Nanobody edits against a lactadherin-like protein

The target is a lactadherin-like protein from the soft coral Dendronephthya gigantea.

Target sequence: MVNTIPCKAGEKTLGVEDNKKVKDSQLTSSSYWKTSHSAAYGRVFNHSGKWGRGWRAGIDNKNQWIQVDLGEKEVVSGIATQRGRYYQNHDHACLVKTYSVEHSLNGTTFESYKDGGVDKIFDGNSDYKTIVKNVLFPPITARYIRIHPVSWHVNICMRIELYGCY

Starting nanobody: DVQLVESGGGLVQPGGSLRLSCAASGDIEMIVRMGWYRQAPGKQRELVATISYFGNKNYADSVKGRFTISRDNAKNTVYLQMNSLRPEDTAVYYCNALMLDDEDDLLDYWGQGTLVTVSS

The site spans strands and loops, with the target's hydrophobic Val44, Phe45 and Ile131, acidic Glu17 and Glu161, and basic Arg53, Arg83, Arg85, Lys129 and Arg159. Numbering is sequential along each chain, not by an antibody scheme. Edited residues always belong to the binder. All structures and binding outcomes are predictions, with no experimental measurements behind them.

Round 1 changes tyrosine 53 to tryptophan, asparagine 56 to glutamate and aspartate 102 to threonine. Predicted affinity decreases from the start, and no reliable pose emerges. Tyr53 originally rests on the target's Phe45, and Asn56 hydrogen-bonds to its Lys21. A glutamate at 56 might be repelled by nearby target Glu17.

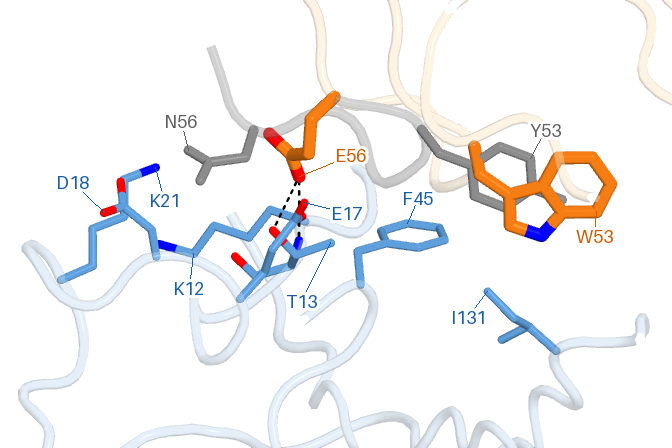
Asparagine 56 to glutamate and tyrosine 53 to tryptophan near target Lys21 and Phe45, with old side chains gray, new ones orange and target residues blue. Here and below, any dashes link polar atoms that lie close in one sampled model; the description keeps to bonds found in a majority of the models.

Round 2 takes valine 32 to histidine and leucine 100 to phenylalanine. Computed binding goes down, again without a dependable structure. Both original side chains lie against the target's Phe45, where rigid rings may fit poorly.

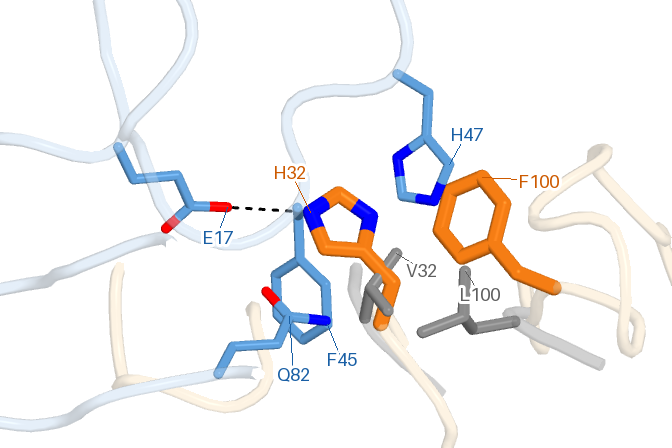
Valine 32 to histidine and leucine 100 to phenylalanine near target Phe45 and His47.

Round 3 pairs leucine 100 to phenylalanine with aspartate 104 to glutamine. This is predicted to weaken binding, and the pose is uncertain. Asp104 forms salt bridges with the target's Arg53 and Arg159, which neutral glutamine cannot reproduce, though Phe100 may also be responsible.

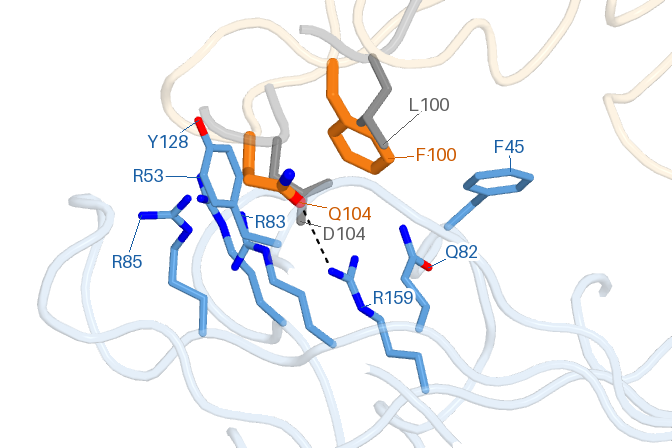
Aspartate 104 to glutamine and leucine 100 to phenylalanine near target Arg53, Arg159 and Phe45.

Round 4 changes serine 52 to tyrosine, phenylalanine 54 to tryptophan and glutamate 103 to serine. The set is predicted to be harmful and yields no trustworthy pose. Ser52 hydrogen-bonds to the target's Glu17, Phe54 sits among its Val44, Phe45 and Ile131, and Glu103 pairs with its Arg85. The larger rings plausibly crowd this surface.

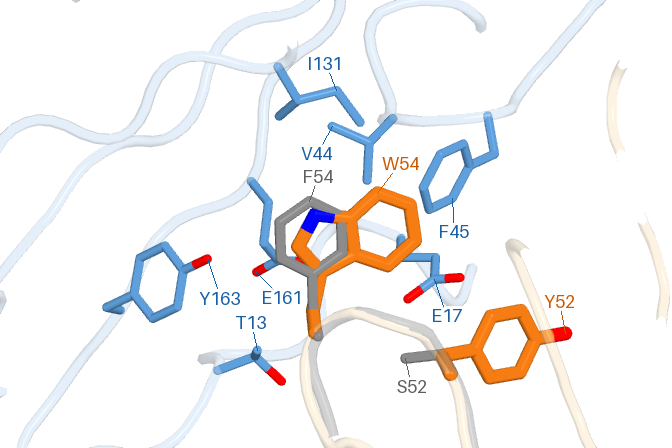
Phenylalanine 54 to tryptophan and serine 52 to tyrosine, overlaid on the earlier pose near target Glu17, Val44 and Phe45.

Round 5 introduces serine 52 to glutamate, aspartate 102 to glutamate and aspartate 105 to asparagine. Predicted affinity decreases, with the placement unresolved. Glu52 could bring like charge toward the target's Glu17, while Asn105 lacks the charge that pairs Asp105 with its Arg53.

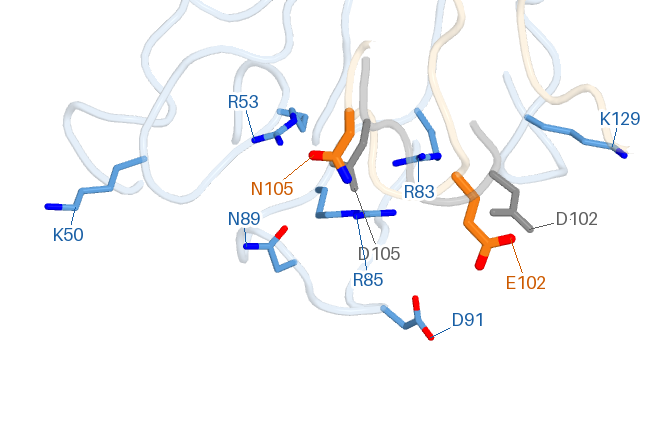
Aspartate 102 to glutamate and aspartate 105 to asparagine near target Arg53 and Arg83.

Round 6 changes glutamate 29 to phenylalanine and phenylalanine 54 to leucine. Computed binding goes up sharply, making this the best design so far. Phe29 packs against the target's Lys129 in place of a salt bridge. Leu54 keeps the contacts with target Val44, Phe45, Ile131 and Glu161 but no longer packs on Thr13, Ala80 or Tyr163. Leucine may fit more comfortably, although the two edits share the credit.

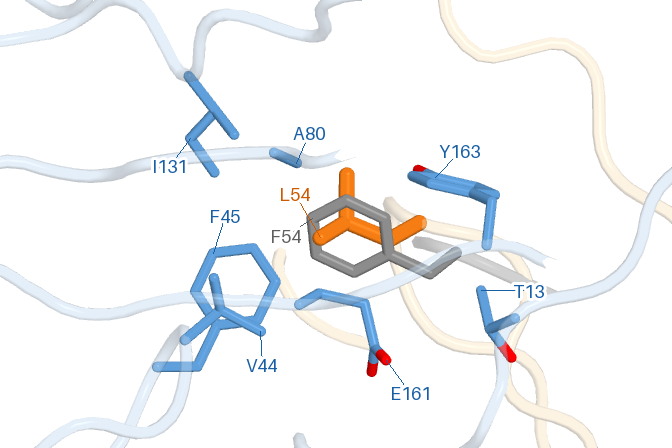
Phenylalanine 54 to leucine among target Val44, Phe45, Ile131 and Glu161.

Round 7 tries phenylalanine 29 to leucine and leucine 54 to serine. Predicted affinity decreases greatly, and no convincing pose remains. Small, polar serine probably leaves the target's hydrophobic patch poorly covered, and the ring against its Lys129 is also gone.

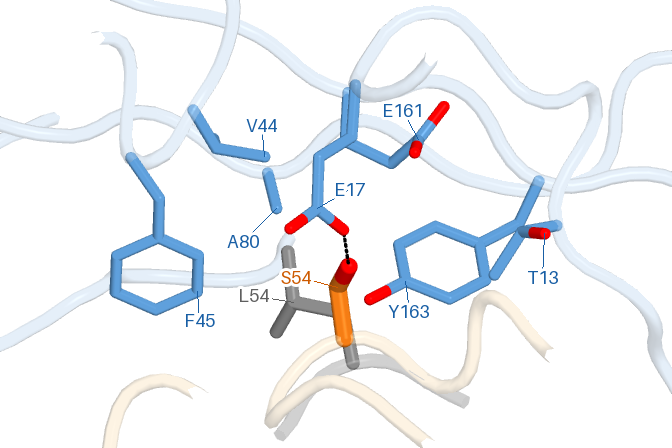
Leucine 54 to serine near target Val44 and Phe45.

Round 8 combines asparagine 56 to leucine, leucine 100 to methionine and glutamate 103 to tyrosine. Together they are predicted to strengthen binding, and all are kept. Asn56, by now hydrogen-bonded to the target's Thr13, Glu17 and Glu161, gives way to packing on its Glu17 and Lys21. Met100 restores a contact with target Phe45 lost in round 6, and Tyr103 lies against target Asn89 and His90. The backbone of Asp102 gains hydrogen bonds to target Arg83 and Arg85, perhaps offsetting a lost salt bridge between Asp104 and target Arg53.

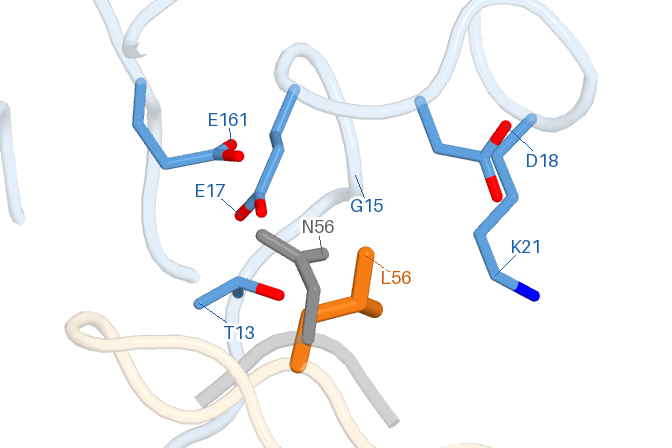
Asparagine 56 to leucine beside target Glu17 and Lys21.

Round 9 changes leucine 54 to phenylalanine, aspartate 102 to asparagine and leucine 106 to serine. Computed binding goes down steeply from the round 8 design. Phe54 packs on more of the target, including Ala80 and Tyr163, but loses a backbone hydrogen bond to Tyr163. Asn102 drops the backbone bond to target Arg85, and Ser106 only grazes target His47, which leucine packs against. Any of these losses could matter.

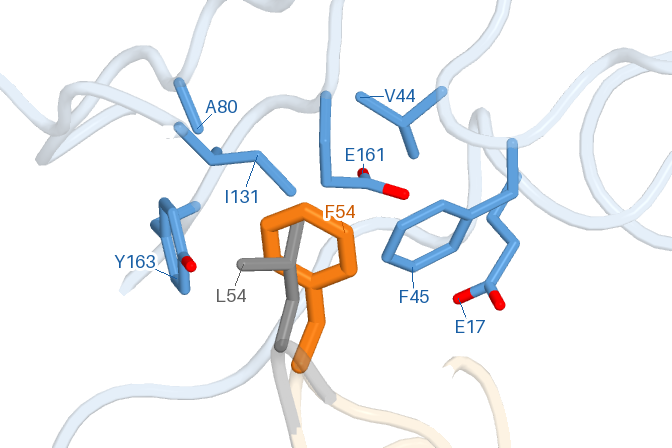
Leucine 54 to phenylalanine among target Phe45, Ala80 and Tyr163.

Round 10 brings tyrosine 53 to lysine, leucine 54 to valine and aspartate 102 to serine. These are predicted to weaken binding. Lys53 retains the tyrosine's contacts, but the shorter Val54 misses target Ile131, and Ser102 loses the backbone bond to target Arg85. The binder's Met30 also leaves target Phe45 and Ile131, suggesting a less well covered patch.

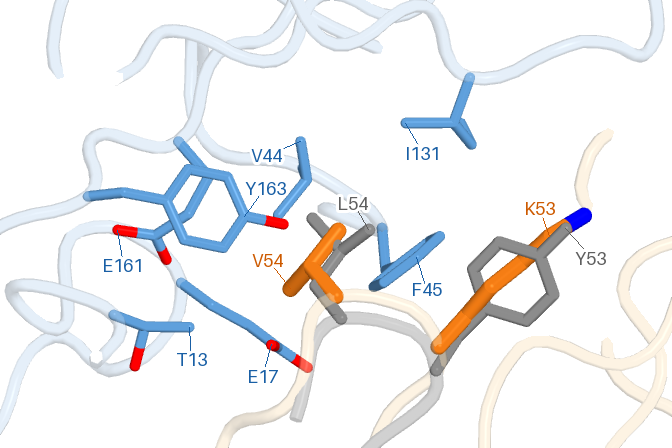
Leucine 54 to valine and tyrosine 53 to lysine near target Phe45 and Ile131.

Round 11 changes tyrosine 53 to glutamine and asparagine 58 to tyrosine. Predicted affinity increases, and this becomes the best design so far. The contacts do not explain the gain: Gln53 merely brushes the target's Phe45, where tyrosine packed on Phe45 and Ile131, and neither residue at 58 consistently meets the target.

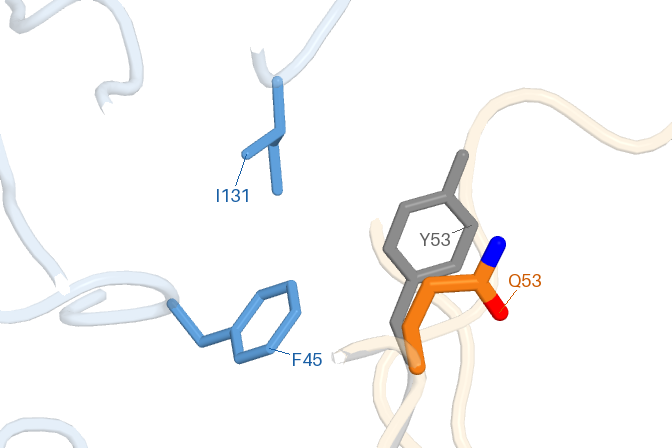
Tyrosine 53 to glutamine near target Phe45 and Ile131.

Round 12 pairs phenylalanine 29 to leucine with leucine 54 to lysine. The pair is predicted to be very harmful, leaving no credible pose. Placing a charge against the target's hydrophobic patch is probably costly, even with its Glu161 nearby, though Leu29 may contribute.

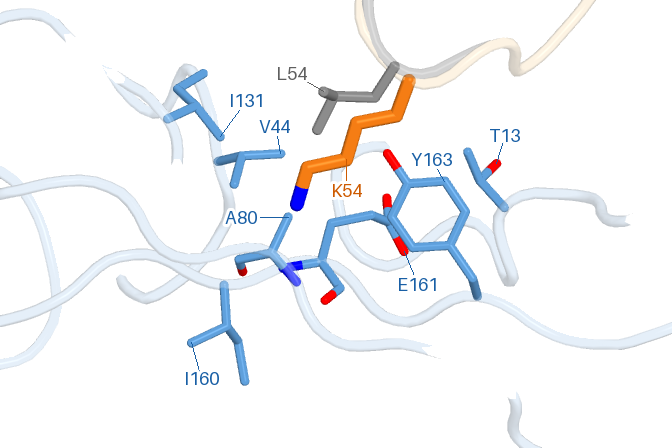
Leucine 54 to lysine, overlaid on the earlier pose near target Val44, Ile131 and Glu161.

Round 13 takes methionine 30 to isoleucine and leucine 107 to tyrosine. Computed binding is essentially unchanged, and neither edit is kept. Ile30 holds the target's Phe45 but loses its Ile131, while position 107 has no lasting contact either way.

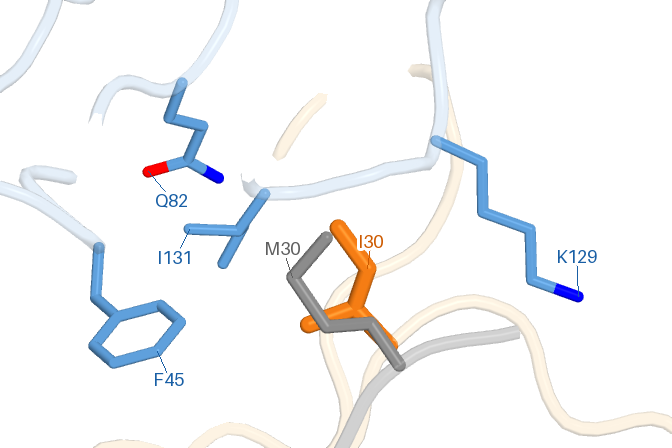
Methionine 30 to isoleucine near target Phe45 and Ile131.

Round 14 changes valine 32 to phenylalanine and aspartate 102 to serine. Predicted affinity decreases. Phe32 still meets the target's Phe45, but Ser102 again keeps the backbone bond to target Arg83 and loses the one to Arg85. Since these are backbone bonds, aspartate may act indirectly, through loop shape or attraction to the arginines.

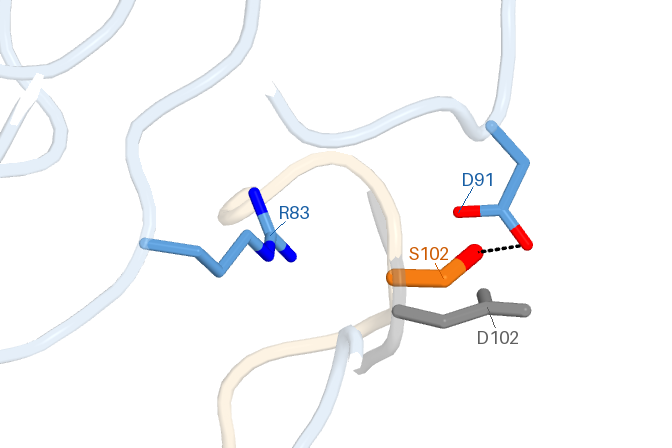
Aspartate 102 to serine near target Arg83 and Asp91.

Round 15 combines phenylalanine 29 to leucine, leucine 54 to threonine and tyrosine 103 to lysine. Computed binding goes down markedly. Leu29 loses hold of the target's Lys129, and Thr54 trades packing on its Phe45 for a hydrogen bond to Glu17. Asp102 loses its backbone bonds to target Arg83 and Arg85, and Asp104 its salt bridge to Arg85, possibly because Lys103 brings positive charge near these arginines.

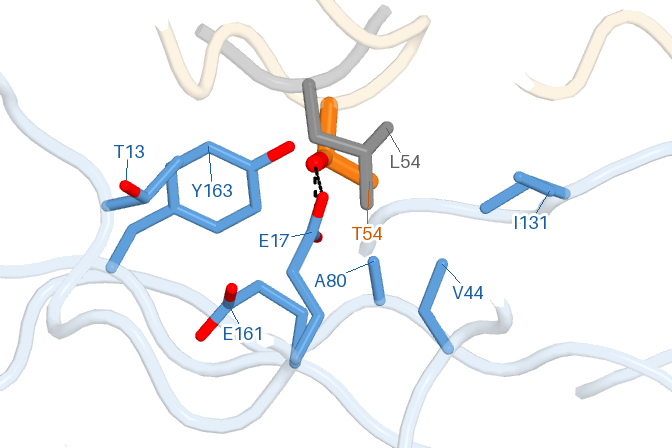
Leucine 54 to threonine near target Glu17, Val44 and Ile131.

Round 16 changes tyrosine 103 to alanine and leucine 106 to isoleucine. The pair is predicted to be harmless but brings no gain and is not kept. Tyr103 by now only skims the target's Arg85, so its ring appears dispensable, and Ile106 preserves the packing on target His47.

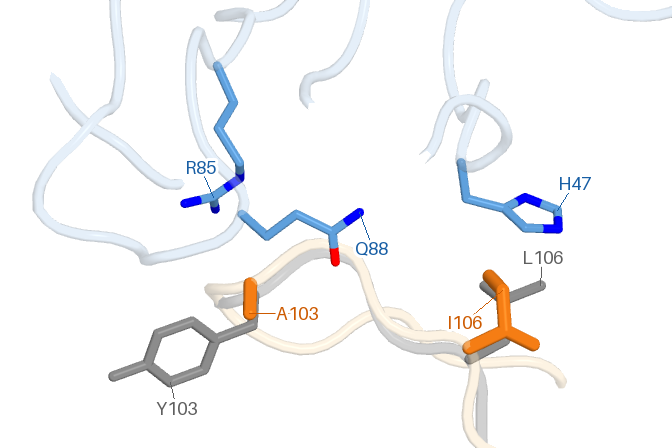
Tyrosine 103 to alanine and leucine 106 to isoleucine near target Arg85 and His47.

The best design overall comes from round 11 and carries the edits of rounds 6, 8 and 11. It is predicted to bind far more strongly than the start, with moderate confidence in the interface.

Final sequence: DVQLVESGGGLVQPGGSLRLSCAASGDIFMIVRMGWYRQAPGKQRELVATISQLGLKYYADSVKGRFTISRDNAKNTVYLQMNSLRPEDTAVYYCNALMMDDYDDLLDYWGQGTLVTVSS

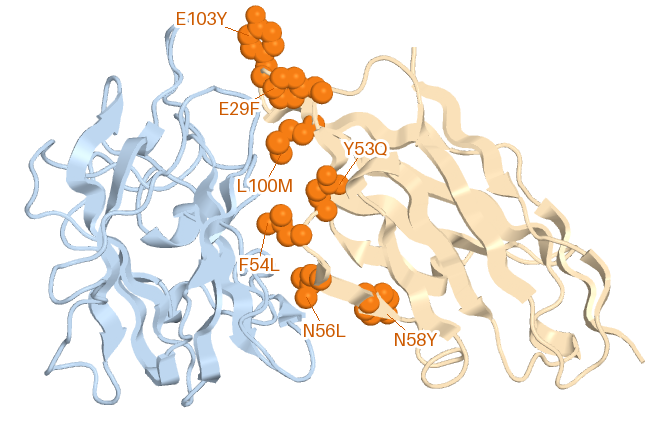
The final complex, with the target pale blue, the binder pale orange and side chains that differ from the start as orange spheres.

Most edits are tested in groups, so preferences at single positions remain inferences. The predictions favor covering the target's Val44, Phe45 and Ile131 with aliphatic side chains: leucine at binder position 54, supported on Phe45 by Met30, Val32 and Met100. Around this patch they favor Phe29 against target Lys129, a small hydrogen-bonding Ser52 at Glu17, Leu56 along Glu17 and Lys21, and leucine or isoleucine at 106 against His47. The target's Arg83, Arg85 and Arg159 appear best served by an acidic CDR3 loop that retains Asp102 and Asp104. Gln53 and Tyr58 are favored together for unclear reasons. The predictions argue against aromatic, shorter, polar or charged residues at 54, rings at 32 or 100, replacing either aspartate, and adding positive charge beside the arginines.